Changes to a minibinder against an Arabidopsis fructosidase inhibitor

The target is cell wall / vacuolar inhibitor of fructosidase 1 from Arabidopsis thaliana.

Target sequence: SIIEPTCKETPDFNLCVSLLNSDPRGSSADTSGLALILIDKIKGLATKTLNEINGLYKKRPELKRALDECSRRYKTILNADVPEAIEAISKGVPKFGEDGVIDAGVEASVCQGGFNGSSPLTSLTKSMQKISNVTRAIFYSNSIVKEEACGSSWPSLALNIDSKACVVSLQNIQFNRGRTCW

Starting binder: MVIEEEDFKLNVGLDVAITKNEDGSVTVAMKVAHRVTFPDGDEKIPFSIIIHIIPPSDDPEEIKRGIEEAIKKSEEEAEILTEEFLEEVRREL

This is the structural model for those sequences.
Amino acid sequence: SIIEPTCKETPDFNLCVSLLNSDPRGSSADTSGLALILIDKIKGLATKTLNEINGLYKKRPELKRALDECSRRYKTILNADVPEAIEAISKGVPKFGEDGVIDAGVEASVCQGGFNGSSPLTSLTKSMQKISNVTRAIFYSNSIVKEEACGSSWPSLALNIDSKACVVSLQNIQFNRGRTCW
Amino acid sequence: MVIEEEDFKLNVGLDVAITKNEDGSVTVAMKVAHRVTFPDGDEKIPFSIIIHIIPPSDDPEEIKRGIEEAIKKSEEEAEILTEEFLEEVRREL
């Protein structure tokens, strides 16, 4: 299996090995397969955390605002970040997979930050952050494109193509159906 | 992009990732996010990824032109995907 050499490239070797060994698919998986196992762990942890959040409304009604924020964040993990990472692996575009996994960790961090120092979810949010960091490293380390060139706009990107480094530009293009769009 | 219909609102997000591969080819990937919000507040965000690969070349201007063409084609494909998605959402309502 490639679990140990893959996990050596992550920031938490012991967590990585423990998570991947807990799944029977791990012993025969390639790098993409290991990433999918970890994404399944992210999905399961997010589901568990949402169930905990839902139970806390009754037990801790004074925390409603923070719990609402956490609920929104963890729904984003399940409805956007995880599907994005899975689709990116399917299409062979590791940068978008890395983005989805990074975003899952950020969602957990935002959830944690809403509690003003004392959080009933600390163990769960820290676990999410840790798993996300391990998973991100796997996208980075083996058979997955590791580098992005520093870029800015389309013209700058074109000028930097000669280097080995790739350039990543993010755009959000708006157009309006039935008005002045396109 | 924001499209408002009687029964839903659609926001379309486009992100581009460009990677120079070890064999000298260049991958241009566009992520198309279709964020749909319904009147009851329910929200879904399906993703599509469009990929174009530019062959290796010793001429940097050839690569630059290829990237520009791939982005333009991807934007056209994203428009088609968006129209198909809108029809699908309308049929399900």
């Amino acid at each position: 299996s490639i679990i140990e050499p893959t996990c050596k490239e992550t920031p938490d070797f012991n967590l990585c090995v423990s998570l991947l060994n807990s799944d029977p698919r791990g012993s025969s998986a390639d790098t993409s397969g290991l990433a999918l196992i970890l994404i399944d762990k992210i999905k399961g942890l997010a589901t568990k955390t949402l169930n905990e959040i839902n139970g806390l409304y009754k037990k801790r009604p004074e925390l409603k605002r923070a719990l609402d924020e956490c609920s929104r964040r963890y729904k984003t993990i399940l409805n956007a970040d995880v599907p994005e990472a899975i689709e990116a692996i399917s299409k062979g575009v590791p940068k978008f997979g890395e983005d989805g996994v990074i975003d899952a960790g950020v969602e957990a961090s935002v959830c944690q930050g809403g509690f003003n120092g004392s959080s009933p979810l600390t163990s769960l949010t820290k676990s999410m952050q840790k798993i996300s960091n391990v998973t991100r490293a796997i996208f980075y380390s083996n058979s997955i494109v590791k580098e992005e060139a520093c870029g800015s706009s389309w013209p700058s990107l074109a000028l930097n193509i000669d280097s080995k480094a790739c350039v990543v530009s993010l755009q959000n293009i708006q157009f309006n159906r039935g008005r002045t769009c396109w | 992009m924001v499209i408002e219909e009687e029964d839903f609102k659609l926001n379309v997000g486009l992100d581009v990732a460009i990677t120079k591969n070890e064999d000298g080819s260049v991958t241009v990937a566009m992520k198309v996010a279709h964020r749909v919000t319904f009147p009851d507040g329910d929200e879904k965000i399906p993703f599509s990824i469009i990929i174009h690969i530019i062959p290796p070349s010793d001429d940097p201007e050839e690569i630059k032109r290829g990237i520009e063409e791939a982005i333009k084609k991807s934007e056209e494909e994203a428009e088609i995907l968006t129209e198909e998605f809108l029809e699908e959402v309308r049929r399900e309502l």

All structures and binding changes described here are computer predictions, not measurements.

Q: What do M1→V and I18→S do to the starting binder? M1, on strand 1, rests against target F175, while I18, on strand 2, grazes target C166, V167 and V168.

A: The pair is computed to be unfavorable, so the starting binder remains the template, the best design so far. V1 meets target N172, F175 and W182, and S18 hydrogen-bonds to the backbone of target S152. However, the binder shifts and its K31 loses a salt bridge to target E84, which may outweigh those gains.

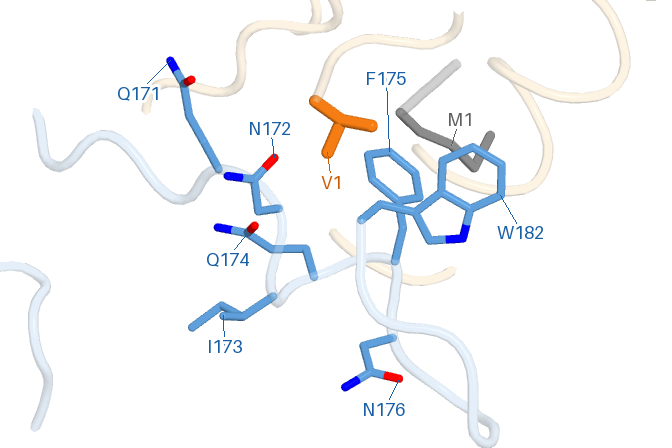
M1→V near target N172, F175 and W182, with the old side chain gray, the new one orange and target residues blue. Here and below, any dashes link polar atoms that lie close in one sampled model; the text counts only contacts that most of the models share.

Q: How about K20→R and F47→V? K20, on strand 2, brushes target I161, S163 and K164, and F47, on strand 5, lies against the target's helical A80 and E84.

A: This variant is computed to be slightly favorable and becomes the template. R20 has no lasting contact, V47 keeps target E84, and binder K31 gains a salt bridge to target D99. The smaller valine may let the binder settle into that pairing, though neither change is tested alone.

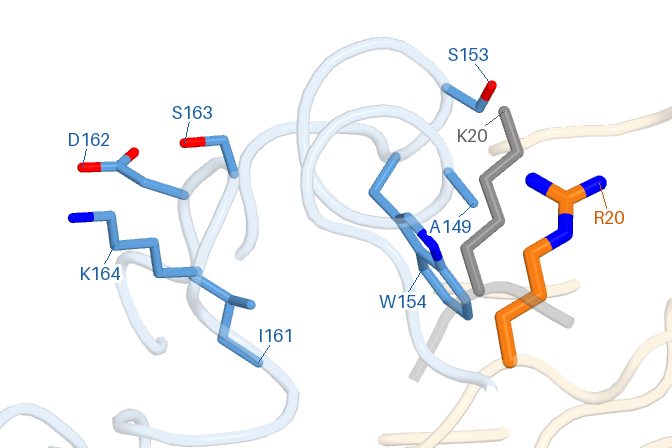
K20→R with target I161, S163 and K164.

Q: What follows from G41→D and K64→I? G41, on strand 4, skims target R72, and K64, on the binder's helix, contacts target P155.

A: Predicted binding is essentially unchanged, and the template stays. Neither new residue holds a contact, and new backbone hydrogen bonds from binder M1 and V2 to target Q174 bring no apparent net benefit.

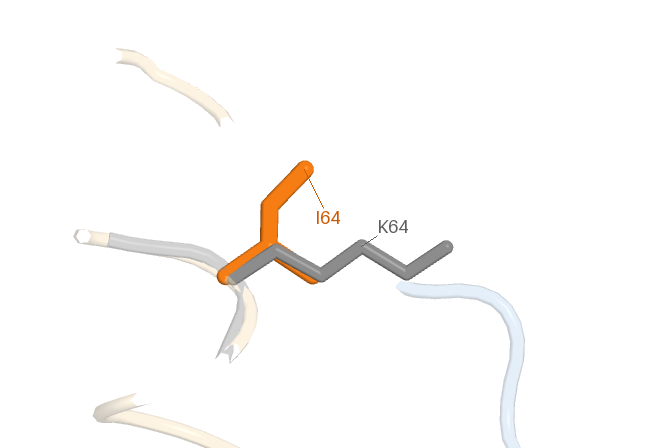
K64→I, with the old binder laid onto the new pose and no target residue close enough to draw.

Q: What happens with I49→K and I67→Y? I49, on strand 5, sits among target E87, A88, K91 and F96, with a backbone hydrogen bond to K91. Helix residue I67 touches target W154.

A: The result is computed to be strongly unfavorable, and both changes are dropped. The binder can no longer be placed reliably, so its new contacts are unknown. Putting a charge into a nonpolar contact beside positive target K91 is a plausible cause, but the tyrosine may contribute.

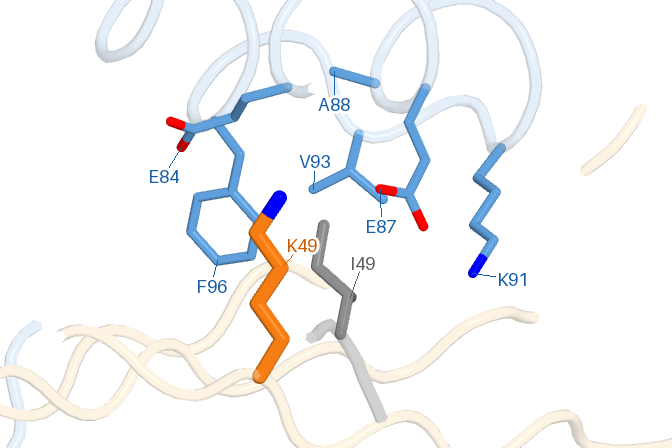
I49→K with target E87, A88, K91 and F96.

Q: How do M30→Y and E79→R fare? M30, on strand 3, grazes target F96, while E79, on the helix, has no regular partner.

A: They are computed to be neutral and are not kept. Y30 reaches target L170 and R79 meets target W182, suggesting that extra contact with this end of the target is not enough.

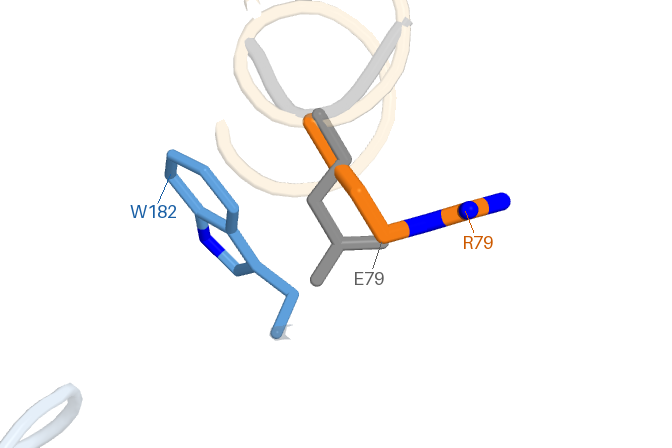
E79→R beside target W182, with the old binder laid onto the new pose.

Q: And M30→V with P60→W? M30 lightly touches target F96, and helix residue P60 makes no consistent contact.

A: The prediction stays about level, leaving the template in place. V30 still grazes target F96, while W60 lies against target W154 and L170. The binder sits differently, so it may simply trade one arrangement for a comparable one.

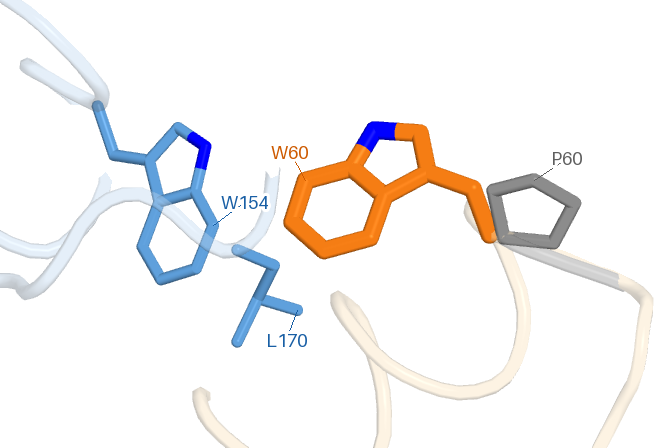
P60→W beside target W154 and L170, with the old binder overlaid on the new pose.

Q: What comes of V16→W and I71→H? V16, on strand 2, brushes target F96 and L170, and helix residue I71 has no stable partner in this template.

A: The computed effect is negligible, and neither is retained. In a different pose, both new rings meet target F175 and W182, and W16 also reaches target E147 and P155. These added contacts do not explain the flat result.

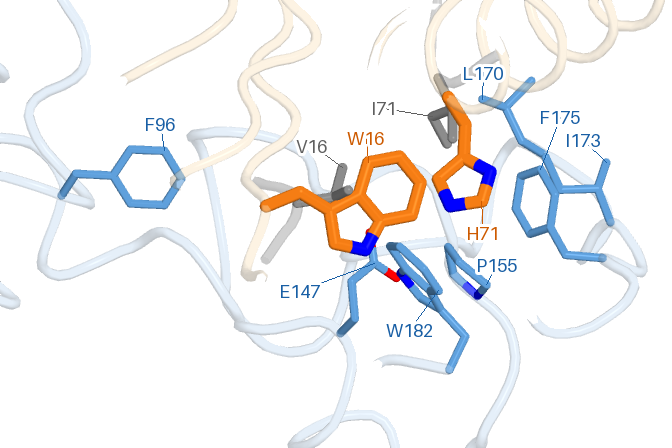
V16→W and I71→H with target E147, P155, F175 and W182.

Q: What about L14→R and A17→V, both on strand 2? L14 holds no contact, while A17 rests on target F96.

A: Computed to be slightly favorable, this variant becomes the template. R14 finds no lasting partner, but V17 touches target K95 as well as F96. Valine's branch plausibly covers more nonpolar surface, although the arginine's share is unknown.

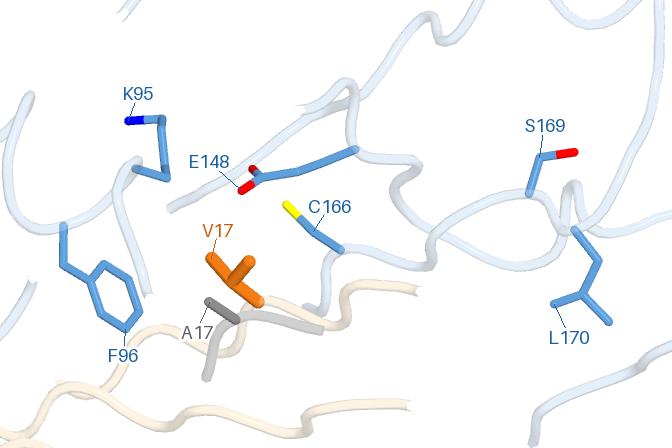
A17→V with target K95 and F96.

Q: How does the template respond to V17→L and K64→M? V17 contacts target K95 and F96, and K64 now lies against target L159.

A: Modelled binding hardly moves, so the template stands. L17 keeps target F96 but exchanges K95 for V167, while M64 meets target W154 and A158. The changes seem to relocate contacts without improving the fit.

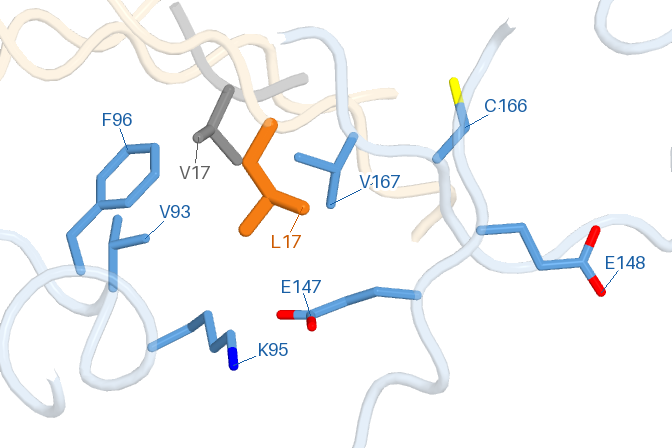
V17→L with target K95, F96 and V167.

Q: What does G41→D do alongside S48→N? G41 skims target R72, and S48, on strand 5, skims target E87.

A: The pair is computed to be neutral and is set aside. D41 forms a salt bridge with target R72, N48 has no settled contact, and binder I51 loses its hold on target K91. Gain and loss may cancel.

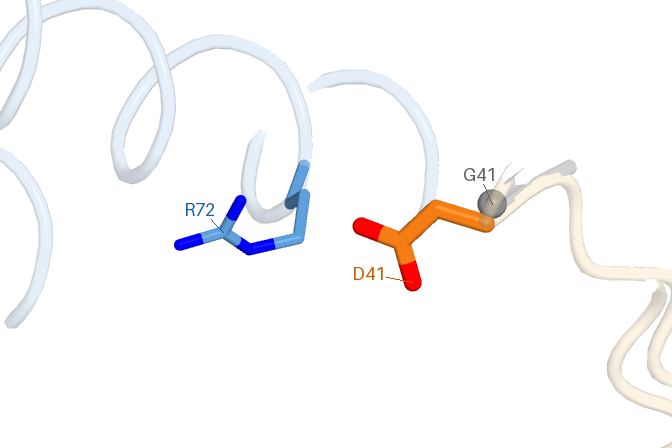
G41→D beside target R72, with the old binder laid onto the new pose.

Q: What is the effect of A29→G and I51→V? A29, on strand 3, rests against target V93, and I51, on strand 5, against target K91.

A: Together they are computed to be favorable, giving a new template. Both smaller residues only graze the target, G29 at V93 and F96, and V51 at K91 and V93. Lighter contact does not itself explain the gain, but less bulk may let the strands seat better against the target's V93 loop.

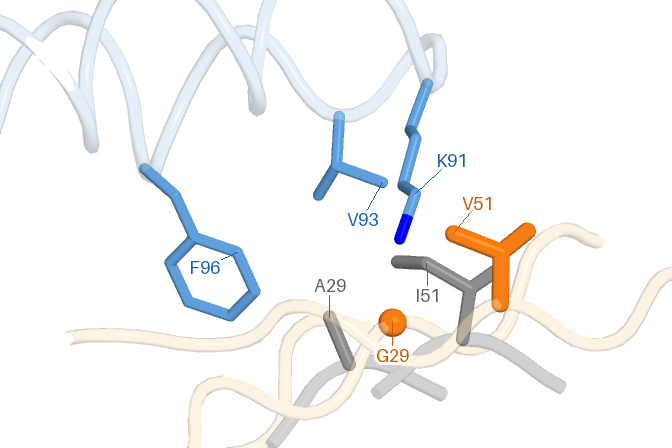
A29→G and I51→V with target K91, V93 and F96.

Q: How about S74→A and E92→L? Neither helix residue regularly touches the target.

A: No real difference is predicted, and the template is kept. Both replacements also lack steady partners, which probably explains why, although the binder shifts.

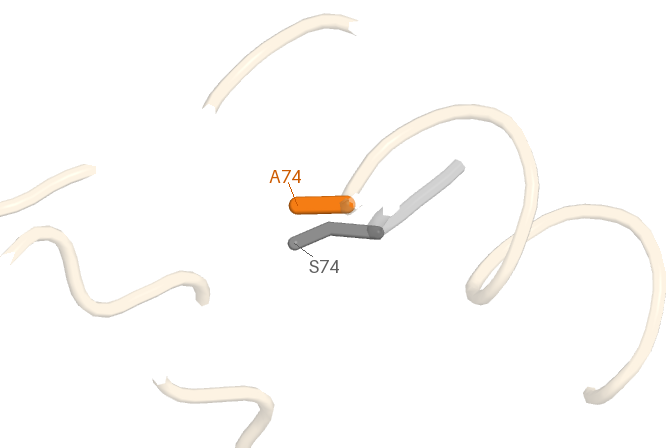
S74→A, with no target residue close enough to draw.

Q: What happens with M1→V and V17→Y? M1 now has no stable contact, while V17 lies against target V93, K95 and F96.

A: This combination is computed to be unfavorable and is discarded. V1 makes a backbone hydrogen bond to target N172 and touches Q174. Y17 keeps valine's partners and adds target A165 and V167. Its ring may push the binder out of position, but M1→V also appeared in an earlier unfavorable variant, so either could be responsible.

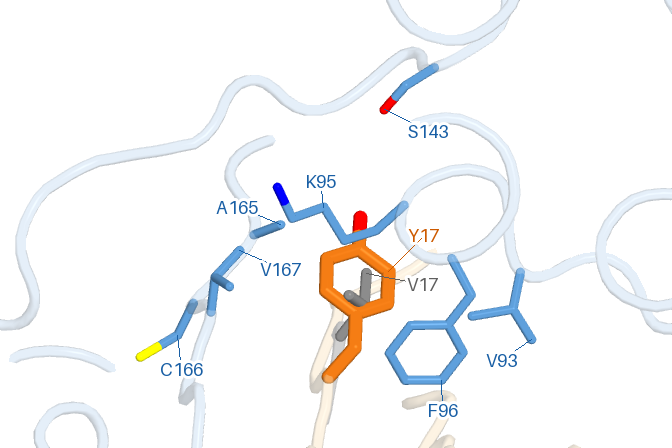
V17→Y with target V93, K95, F96, A165 and V167.

Q: What follows from M1→I and K31→W? M1 lacks a steady partner. K31, on strand 3, lies against target E84 and F96 and forms salt bridges with E84 and D99.

A: The variant is computed to be strongly unfavorable, and the template stays. I1 brushes target Q171 and I173. W31 hydrogen-bonds to target E84 and contacts F96, F175 and R179, but an uncharged ring cannot form salt bridges. Their loss is the likeliest cause.

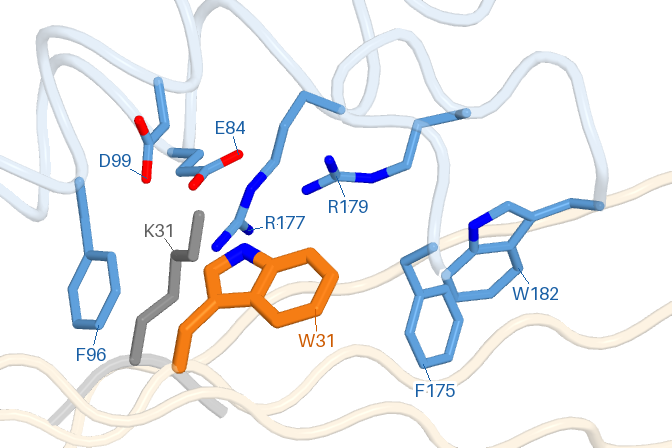
K31→W with target E84, F96, D99, F175 and R179.

Q: How do E4→W and M30→L fare? E4, on strand 1, holds no contact, and M30 grazes target F96.

A: They are computed to be neutral and are not adopted. W4 finds no partner, while L30 reaches target I161. Like the tyrosine and valine variants, this suggests that position 30 is tolerant.

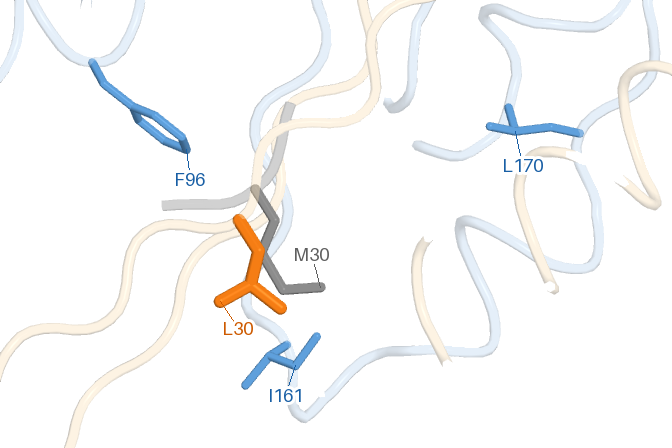
M30→L with target F96, I161 and L170.

The best design overall carries L14→R, A17→V, K20→R, A29→G, F47→V and I51→V. It is computed to be far more favorable than the start, with moderate confidence in its modelled interface.

Final binder: MVIEEEDFKLNVGRDVVITRNEDGSVTVGMKVAHRVTFPDGDEKIPVSIIVHIIPPSDDPEEIKRGIEEAIKKSEEEAEILTEEFLEEVRREL

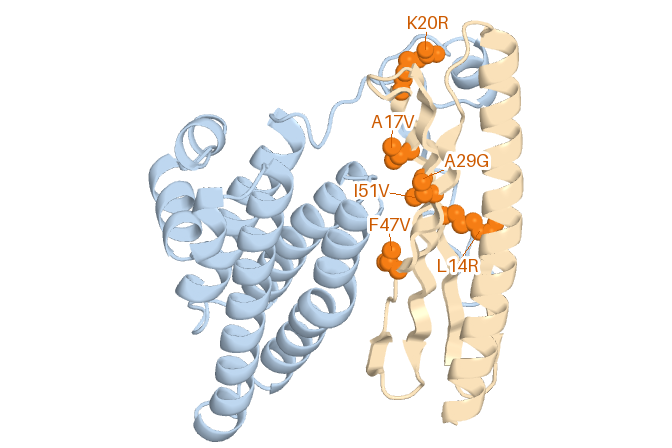
The final complex, with the target pale blue, the binder pale orange and side chains that differ from the start as orange spheres.

The predictions favor binder strands laid across the target surface from E84 to D99, around F96. Binder position 31 appears to need a positive side chain, with lysine bridging target E84 and D99. Position 49 suits a nonpolar one, with isoleucine against target E87, A88, K91 and F96. Around them, modest side chains are favored: valine at 17 against target V93, K95 and F96, valine at 47 beside target E84, and small residues at 29 and 51. Binder I18 adds a nonpolar contact with target L157.

Because the changes came in pairs, these individual preferences are inferences. The predictions argue against a charge at 49, against replacing the lysine at 31 with an aromatic ring, and possibly against a large ring at 17. They give no reward for merely adding contacts around target F175 and W182.